The target, a DUF2336 domain-containing protein from Alphaproteobacteria, poses a problem of mixed chemistry. Its largely helical site sets hydrophobic side chains among charged and polar groups, so a binder must cover the greasy surface while compensating the polar atoms it takes out of water. All structures and binding effects here are computed, not measured.

Target sequence: MLLGDLIARFDDEAVASETLLRLGDLRLVAAMRAGAEETGLTLGAYARVIIRHYADTAPDDEWTQLMGLLSRAEDPGAACLMRAFAYTLAEEPKEAR

The binder is a nanobody, and it starts as: EVQLVESGGGVVQPGGSLRLSCAASGFTFSNYDMAWYRQAAGIERELIASIYRSGLTIYVDSVKGRFTISRDNSENTMYLQMNSLRAEDTGLYYCARRDSLFRPYTYWGQGTLVTVSS

A model of the two together, with the target as the first chain:
């Protein structure tokens, strides 16, 4: 699955909002909304900027961590999005037990 | 003590260029998101560009394509390259450190004046 395929979900603002809420991390969603508001971007535009940056610039050790995460995830698309947002905003996701 | 010191402002003609610097001290620079704000006479400070510790840069529409924000973590310095300057770019330019997306900026420099006039 390519991050480019996931980025398309954020072209429609209603789909973008639903996609973020479905990730189930309300603190991350709140951080996304705060950043979008601060910069004057729509939520979907803010998400697309983050996803693009993550895809273009994430270092090799981040890609290694991401691949391990995706291999274990029940929903690899959701896990990929959560990691891209948390890494780029410097928000650490809560660790599972 | 946290300090942010801006420099590089000056008088320039429309279409000209300036490069602003923000020297940071008193904290681990690489751990913080940073931004440039500007303030024109009679207007509140406005965000013009952000640079996250991840390297993400975001610009407001009025400066996109003309300004470039960057940082050098080894030199504890943030930069703003300003090209194609316009009269409406005139103002005091402040660097700022953001502690989290949920808090207003807590630390500011004293500003450096940019004047664009013909």
């Amino acid at each position: 699955m390519l991050l480019g395929d996931l980025i398309a979900r954020f072209d429609d603002e209603a789909v973008a909002s639903e996609t973020l809420l479905r990730l189930g991390d309300l603190r991350l969603v709140a951080a996304m909304r705060a950043g979008a508001e601060e910069t004057g971007l729509t939520l979907g535009a803010y998400a697309r900027v983050i996803i693009r940056h993550y895809a273009d610039t994430a270092p090799d050790d981040e890609w290694t961590q991401l691949m391990g995460l995706l291999s274990r995830a029940e929903d690899p698309g959701a896990a990929c999005l959560m990691r891209a947002f948390a890494y780029t905003l410097a928000e650490e996701p809560k660790e599972a037990r | 003590e946290v300090q942010l010191v801006e420099s590089g402002g000056g008088v320039v003609q429309p279409g000209g260029s300036l490069r602003l610097s923000c020297a940071a001290s008193g904290f681990t620079f690489s751990n913080y998101d940073m931004a440039w704000y500007r303030q024109a006479a009679g207007i509140e400070r406005e965000l013009i560009a952000s640079i996250y510790r991840s390297g993400l840069t975001i610009y407001v529409d009025s400066v996109k394509g003309r300004f470039t924000i960057s940082r050098d973590n080894s030199e504890n310095t943030m930069y703003l390259q300003m090209n194609s300057l316009r009269a409406e770019d005139t103002g005091l330019y402040y660097c700022a450190r953001r502690d989290s997306l949920f808090r207003p900026y807590t630390y500011w420099g004293q500003g450096t004046l940019v004047t664009v006039s013909s």

Residues are numbered sequentially along each chain, not by an antibody scheme. Each mutant is built on the best design so far, the incumbent, and compared with it.

## p.Gly55Val + p.Tyr105His

Gly55 in the binder's CDR2 grazes target His53, and Tyr105 in CDR3 grazes target Glu38. With both replaced, the binder is a far weaker predicted hit than the incumbent and cannot be placed reliably. Valine may not suit a turn built around glycine, but neither substitution is tested alone.

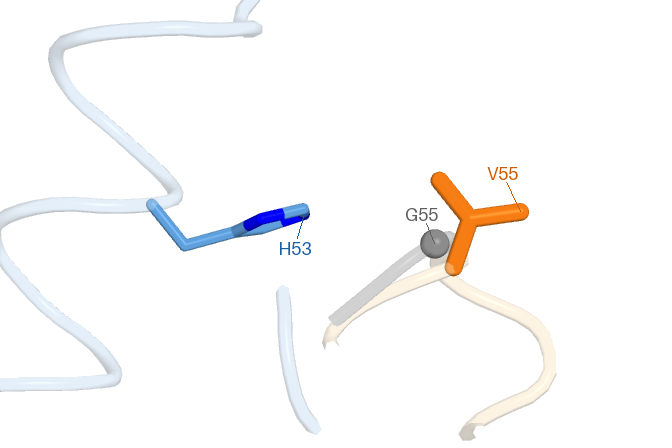
The p.Gly55Val substitution beside target His53, with the old side chain gray, the new one orange and target residues blue. Dashes in these pictures mark polar contacts in a single prediction; the discussion ignores those that don't recur across predictions.

## p.Arg53Pro

Binder Arg53, in CDR2, rests against target Ala90. The proline mutant is modelled to engage far less strongly than the incumbent. No dependable complex emerges, perhaps because proline both removes the long side chain and constrains the loop's backbone.

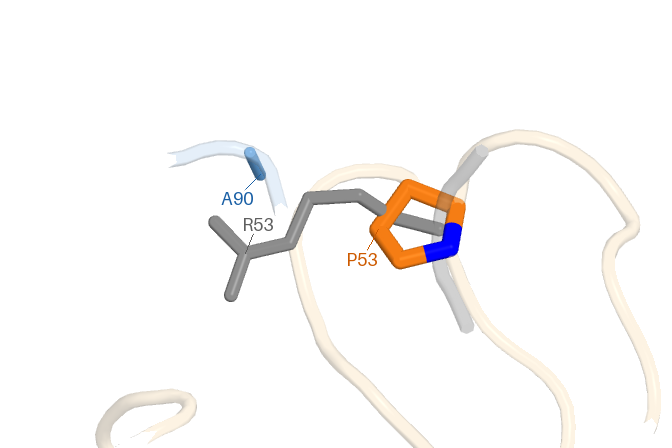
The p.Arg53Pro mutant overlaid on the incumbent's pose, near target Ala90.

## p.Asn31Trp

Asn31, in the binder's CDR1, makes no lasting contact with the target. If it becomes tryptophan, engagement will likely be about the same, and the incumbent stays. The indole finds no steady partner either, which probably explains the indifference.

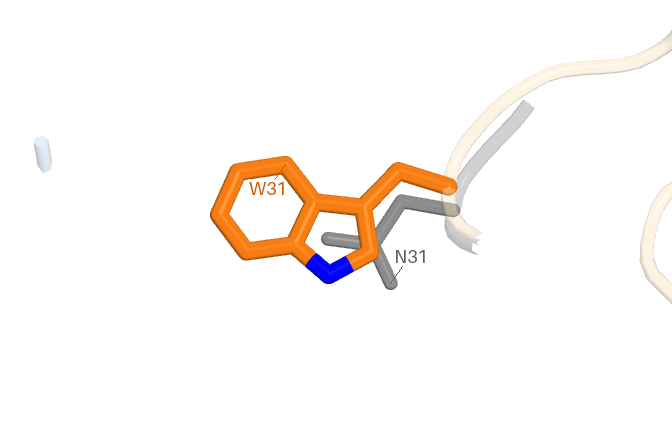
The p.Asn31Trp substitution, with no target residue close enough to draw.

## p.Tyr52Gly + p.Ile58Phe

In CDR2, Tyr52 hydrogen-bonds to target Tyr46 and touches target Leu89, while Ile58 lies against target Thr39 and Tyr46. This mutant is a far weaker predicted hit, with no trustworthy binding arrangement. The hole left by one ring, crowding by the other, or both could be responsible.

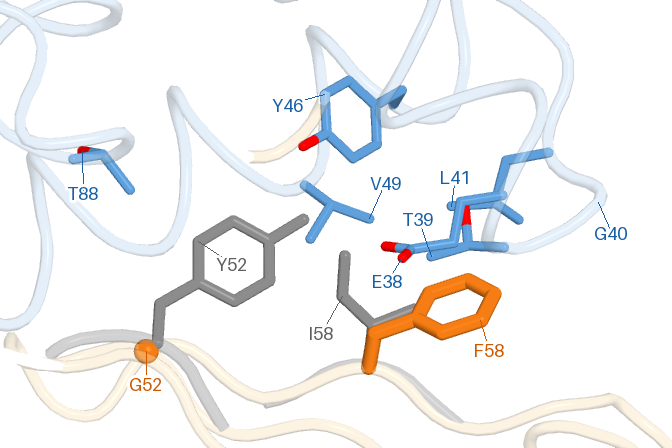
The p.Tyr52Gly + p.Ile58Phe mutant overlaid on the incumbent's pose, near target Thr39, Tyr46, Val49 and Thr88.

## p.Leu101Ile

Leu101, in CDR3, sits against target Ala31 and Leu89. The isoleucine mutant is predicted to engage more strongly and becomes the incumbent. It touches the same residues, so the contacts do not explain the gain, though branching nearer the backbone may suit the loop.

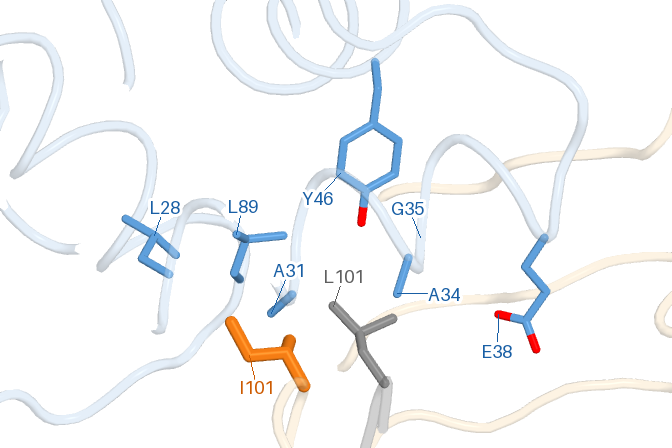
The p.Leu101Ile substitution among target Leu28, Ala31, Tyr46 and Leu89.

## p.Ser54Asn

Binder Ser54, in CDR2, touches target Thr88 and hydrogen-bonds to its backbone. With asparagine here, engagement is expected to be greatly impaired. Yet Asn54 keeps those contacts and adds hydrogen bonds to target His53 and the Tyr87 backbone. Extra bonds may fail to repay the cost of stripping water from an amide and fitting it in.

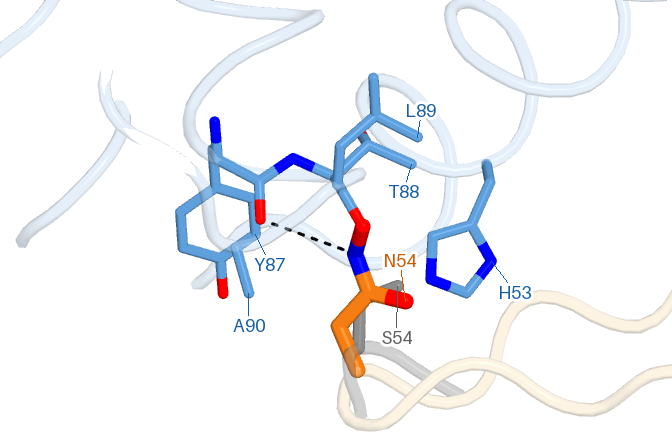
The p.Ser54Asn substitution near target His53, Tyr87 and Thr88.

## p.Leu56Tyr

Leu56 of CDR2 nestles against target Val49, His53 and Thr88, and its backbone hydrogen-bonds to that histidine. The tyrosine mutant is a far weaker computed hit. Its placement is uncertain, plausibly because a long, rigid ring cannot fit where leucine does.

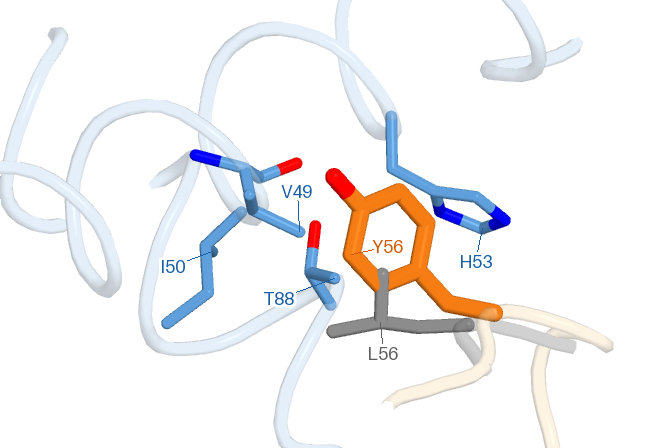
The p.Leu56Tyr mutant overlaid on the incumbent's pose, near target Val49, Ile50, His53 and Thr88.

## p.Tyr52Trp

Binder Tyr52 touches target Tyr46 and Leu89, hydrogen-bonding to the former. The tryptophan mutant is predicted to engage less strongly. Trp52 spreads over target Tyr46, Ile50, Thr88 and Leu89 but lacks the hydrogen bond. Binder Leu56 loses its bond to target His53 and its contact with Thr88, while binder Ser54 gains a bond to that histidine. The bulkier ring seems to shift its neighbours.

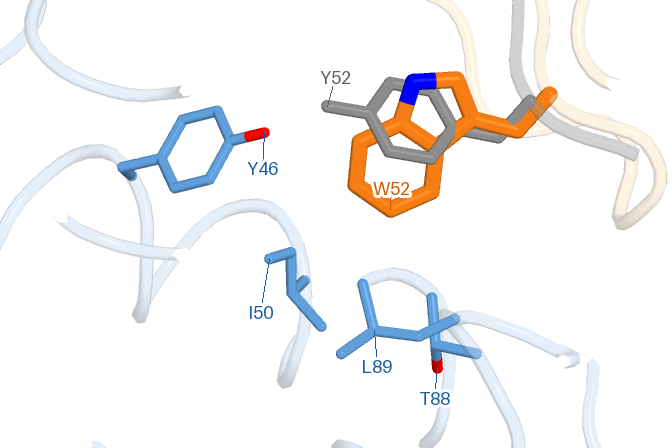
The p.Tyr52Trp substitution among target Tyr46, Ile50, Thr88 and Leu89.

## p.Ser54Val + p.Phe102Tyr

Binder Ser54 bonds to the backbone of target Thr88, and Phe102 in CDR3 leans on target Arg27 and Ala31. With both substitutions, predicted engagement is enhanced, and the pair joins Ile101 in the incumbent. Val54 lies against target His53, Tyr87 and Thr88. Tyr102 hydrogen-bonds to the backbone of target Arg27 and extends the ring's contacts to Ala30 and Glu91. Either change could contribute, and this mutant does not separate them.

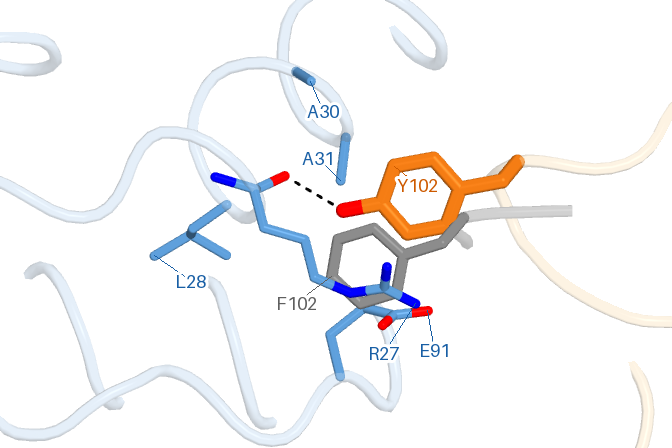
The p.Phe102Tyr substitution near target Arg27, Ala30, Ala31 and Glu91.

## p.Arg98Leu + p.Ile101Thr

In CDR3, Arg98 forms a salt bridge with target Glu38, and Ile101 touches target Ala31, Leu89 and Glu91. The double mutant is a far weaker predicted hit and finds no convincing position. Leaving the glutamate without its countercharge is a plausible cause, although threonine may share the blame.

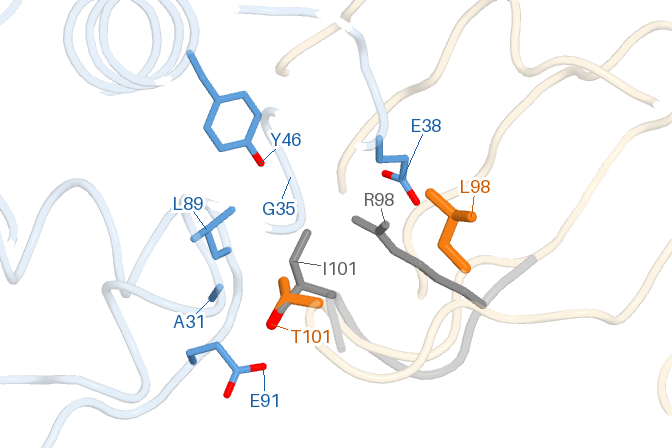
The p.Arg98Leu + p.Ile101Thr mutant overlaid on the incumbent's pose, near target Ala31, Glu38, Leu89 and Glu91.

## p.Ser50Tyr + p.Gly55Asn

In CDR2, Ser50 only brushes target Thr39, as Gly55 does target His53. This mutant is modelled to engage far less strongly, and its complex is unreliable. Light contact need not mean spare room: either larger side chain might crowd the interface or distort the loop.

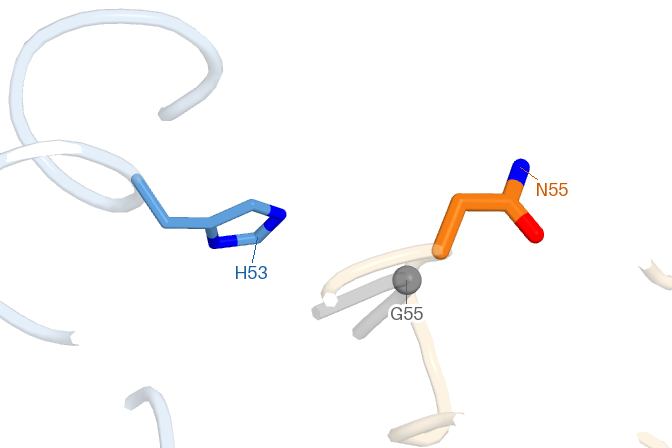
The p.Gly55Asn substitution overlaid on the incumbent's pose, beside target His53.

## p.Ile101Leu + p.Tyr102Leu

Binder Ile101 meets target Ala31, Leu89 and Glu91, while binder Tyr102 covers the adjoining patch and bonds to the backbone of target Arg27. With leucine at both positions, engagement is expected to be severely impaired. No settled complex results. Leucine has already fared worse than isoleucine at 101, and losing the phenol at 102 probably adds to the cost.

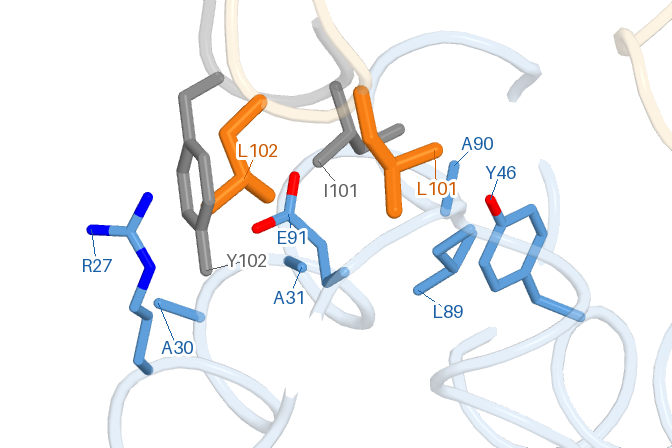
The p.Ile101Leu + p.Tyr102Leu mutant overlaid on the incumbent's pose, near target Arg27, Ala31, Leu89 and Glu91.

## p.Tyr102Phe

This substitution removes only the hydroxyl from binder Tyr102, the residue bonded to the backbone of target Arg27. The mutant is a far weaker predicted hit. The ring still touches target Arg27, Ala31 and Glu91, but the bond is gone, and among other shifts binder Arg98 loses its salt bridge. The hydroxyl may help position CDR3, and Val54 without it seems insufficient for the earlier gain.

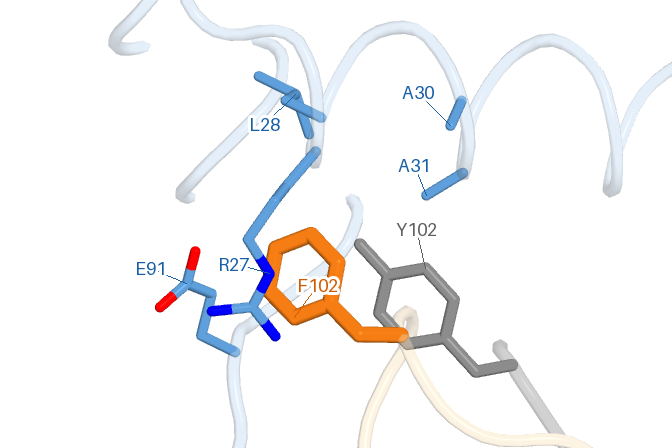
The p.Tyr102Phe substitution near target Arg27, Ala30, Ala31 and Glu91.

## p.Val54His

Binder Val54 fits against target His53, Tyr87 and Thr88. The histidine mutant is computed to engage less strongly. His54 touches target Tyr87 and bonds to its backbone but gives up the other neighbours. As with asparagine, a larger polar group seems to suit this spot less well than a compact one.

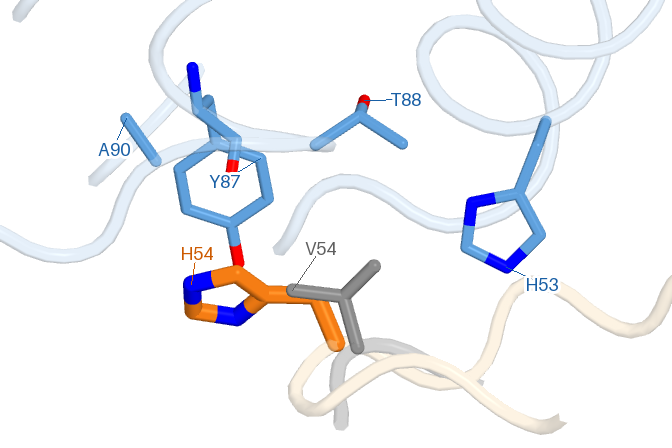
The p.Val54His substitution among target His53, Tyr87, Thr88 and Ala90.

## p.Ile101Gly

Binder Ile101 contacts target Ala31, Leu89 and Glu91. If it becomes glycine, predicted engagement is enhanced, and this mutant takes over as incumbent. Gly101 forms a backbone-to-backbone hydrogen bond with target Leu89. Binder Arg53 gains a bond to the backbone of target Tyr87 and contact with Glu92, and binder Ile58 reaches target Val49. Shedding the side chain probably lets the loop bend and approach more closely.

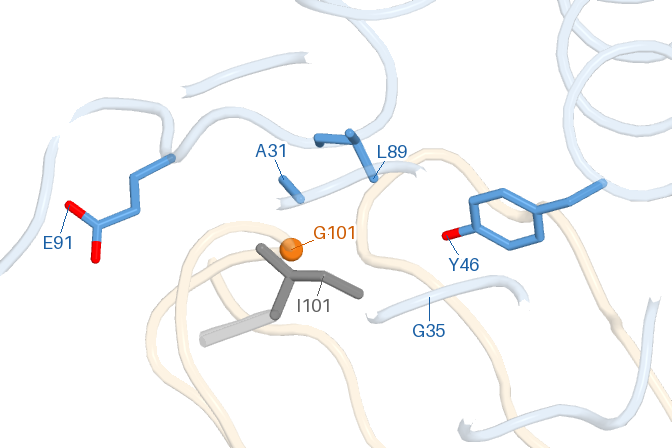
The p.Ile101Gly substitution near target Ala31, Tyr46, Leu89 and Glu91.

## p.Tyr52Phe

Binder Tyr52 now touches target Thr88 and still hydrogen-bonds to target Tyr46. The phenylalanine mutant is a far weaker predicted hit. Its ring lies against target Thr88 and Leu89 without that bond, and binder Tyr102 loses touch with target Ala90. Together with the tryptophan result, this suggests that an aromatic ring alone is not enough.

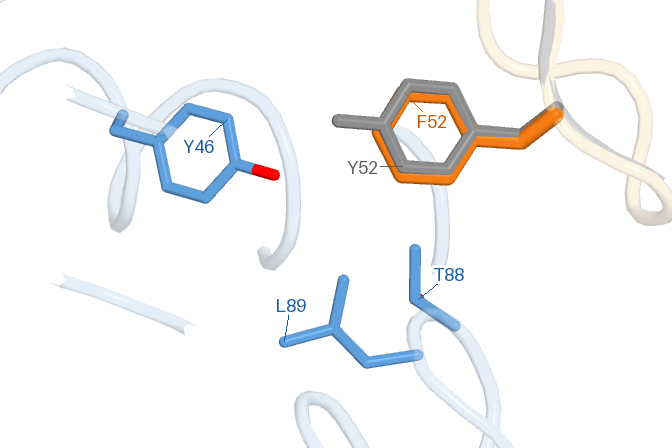
The p.Tyr52Phe substitution near target Tyr46, Thr88 and Leu89.

## What the target wants

The best design carries p.Ser54Val + p.Leu101Gly + p.Phe102Tyr and is predicted to bind far better than the start, with a confidently modelled interface.

Final sequence: EVQLVESGGGVVQPGGSLRLSCAASGFTFSNYDMAWYRQAAGIERELIASIYRVGLTIYVDSVKGRFTISRDNSENTMYLQMNSLRAEDTGLYYCARRDSGYRPYTYWGQGTLVTVSS

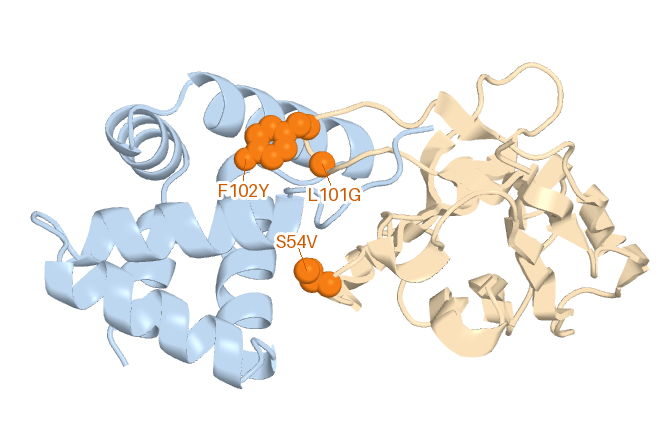
The whole final complex, with the target pale blue, the binder pale orange and side chains that differ from the start as orange spheres.

The predictions favor an interface carried by CDR2 and CDR3, with tyrosine at binder positions 52 and 102. Tyr52 hydrogen-bonds to target Tyr46. Tyr102 covers the patch around target Arg27 and Ala31, although its earlier backbone bond is absent from the final model. Glycine is preferred at 101, where the two backbones meet, and compact valine serves at 54 when paired with Tyr102.

They also favor keeping binder Arg53 and Leu56 and, on the less certain evidence of double mutants, Gly55, an aliphatic Ile58 and the positive charge of Arg98 opposite target Glu38. They argue against proline at 53, larger polar side chains at 54, bulkier rings at 52 or 56, and removing the hydroxyl from Tyr52 or Tyr102.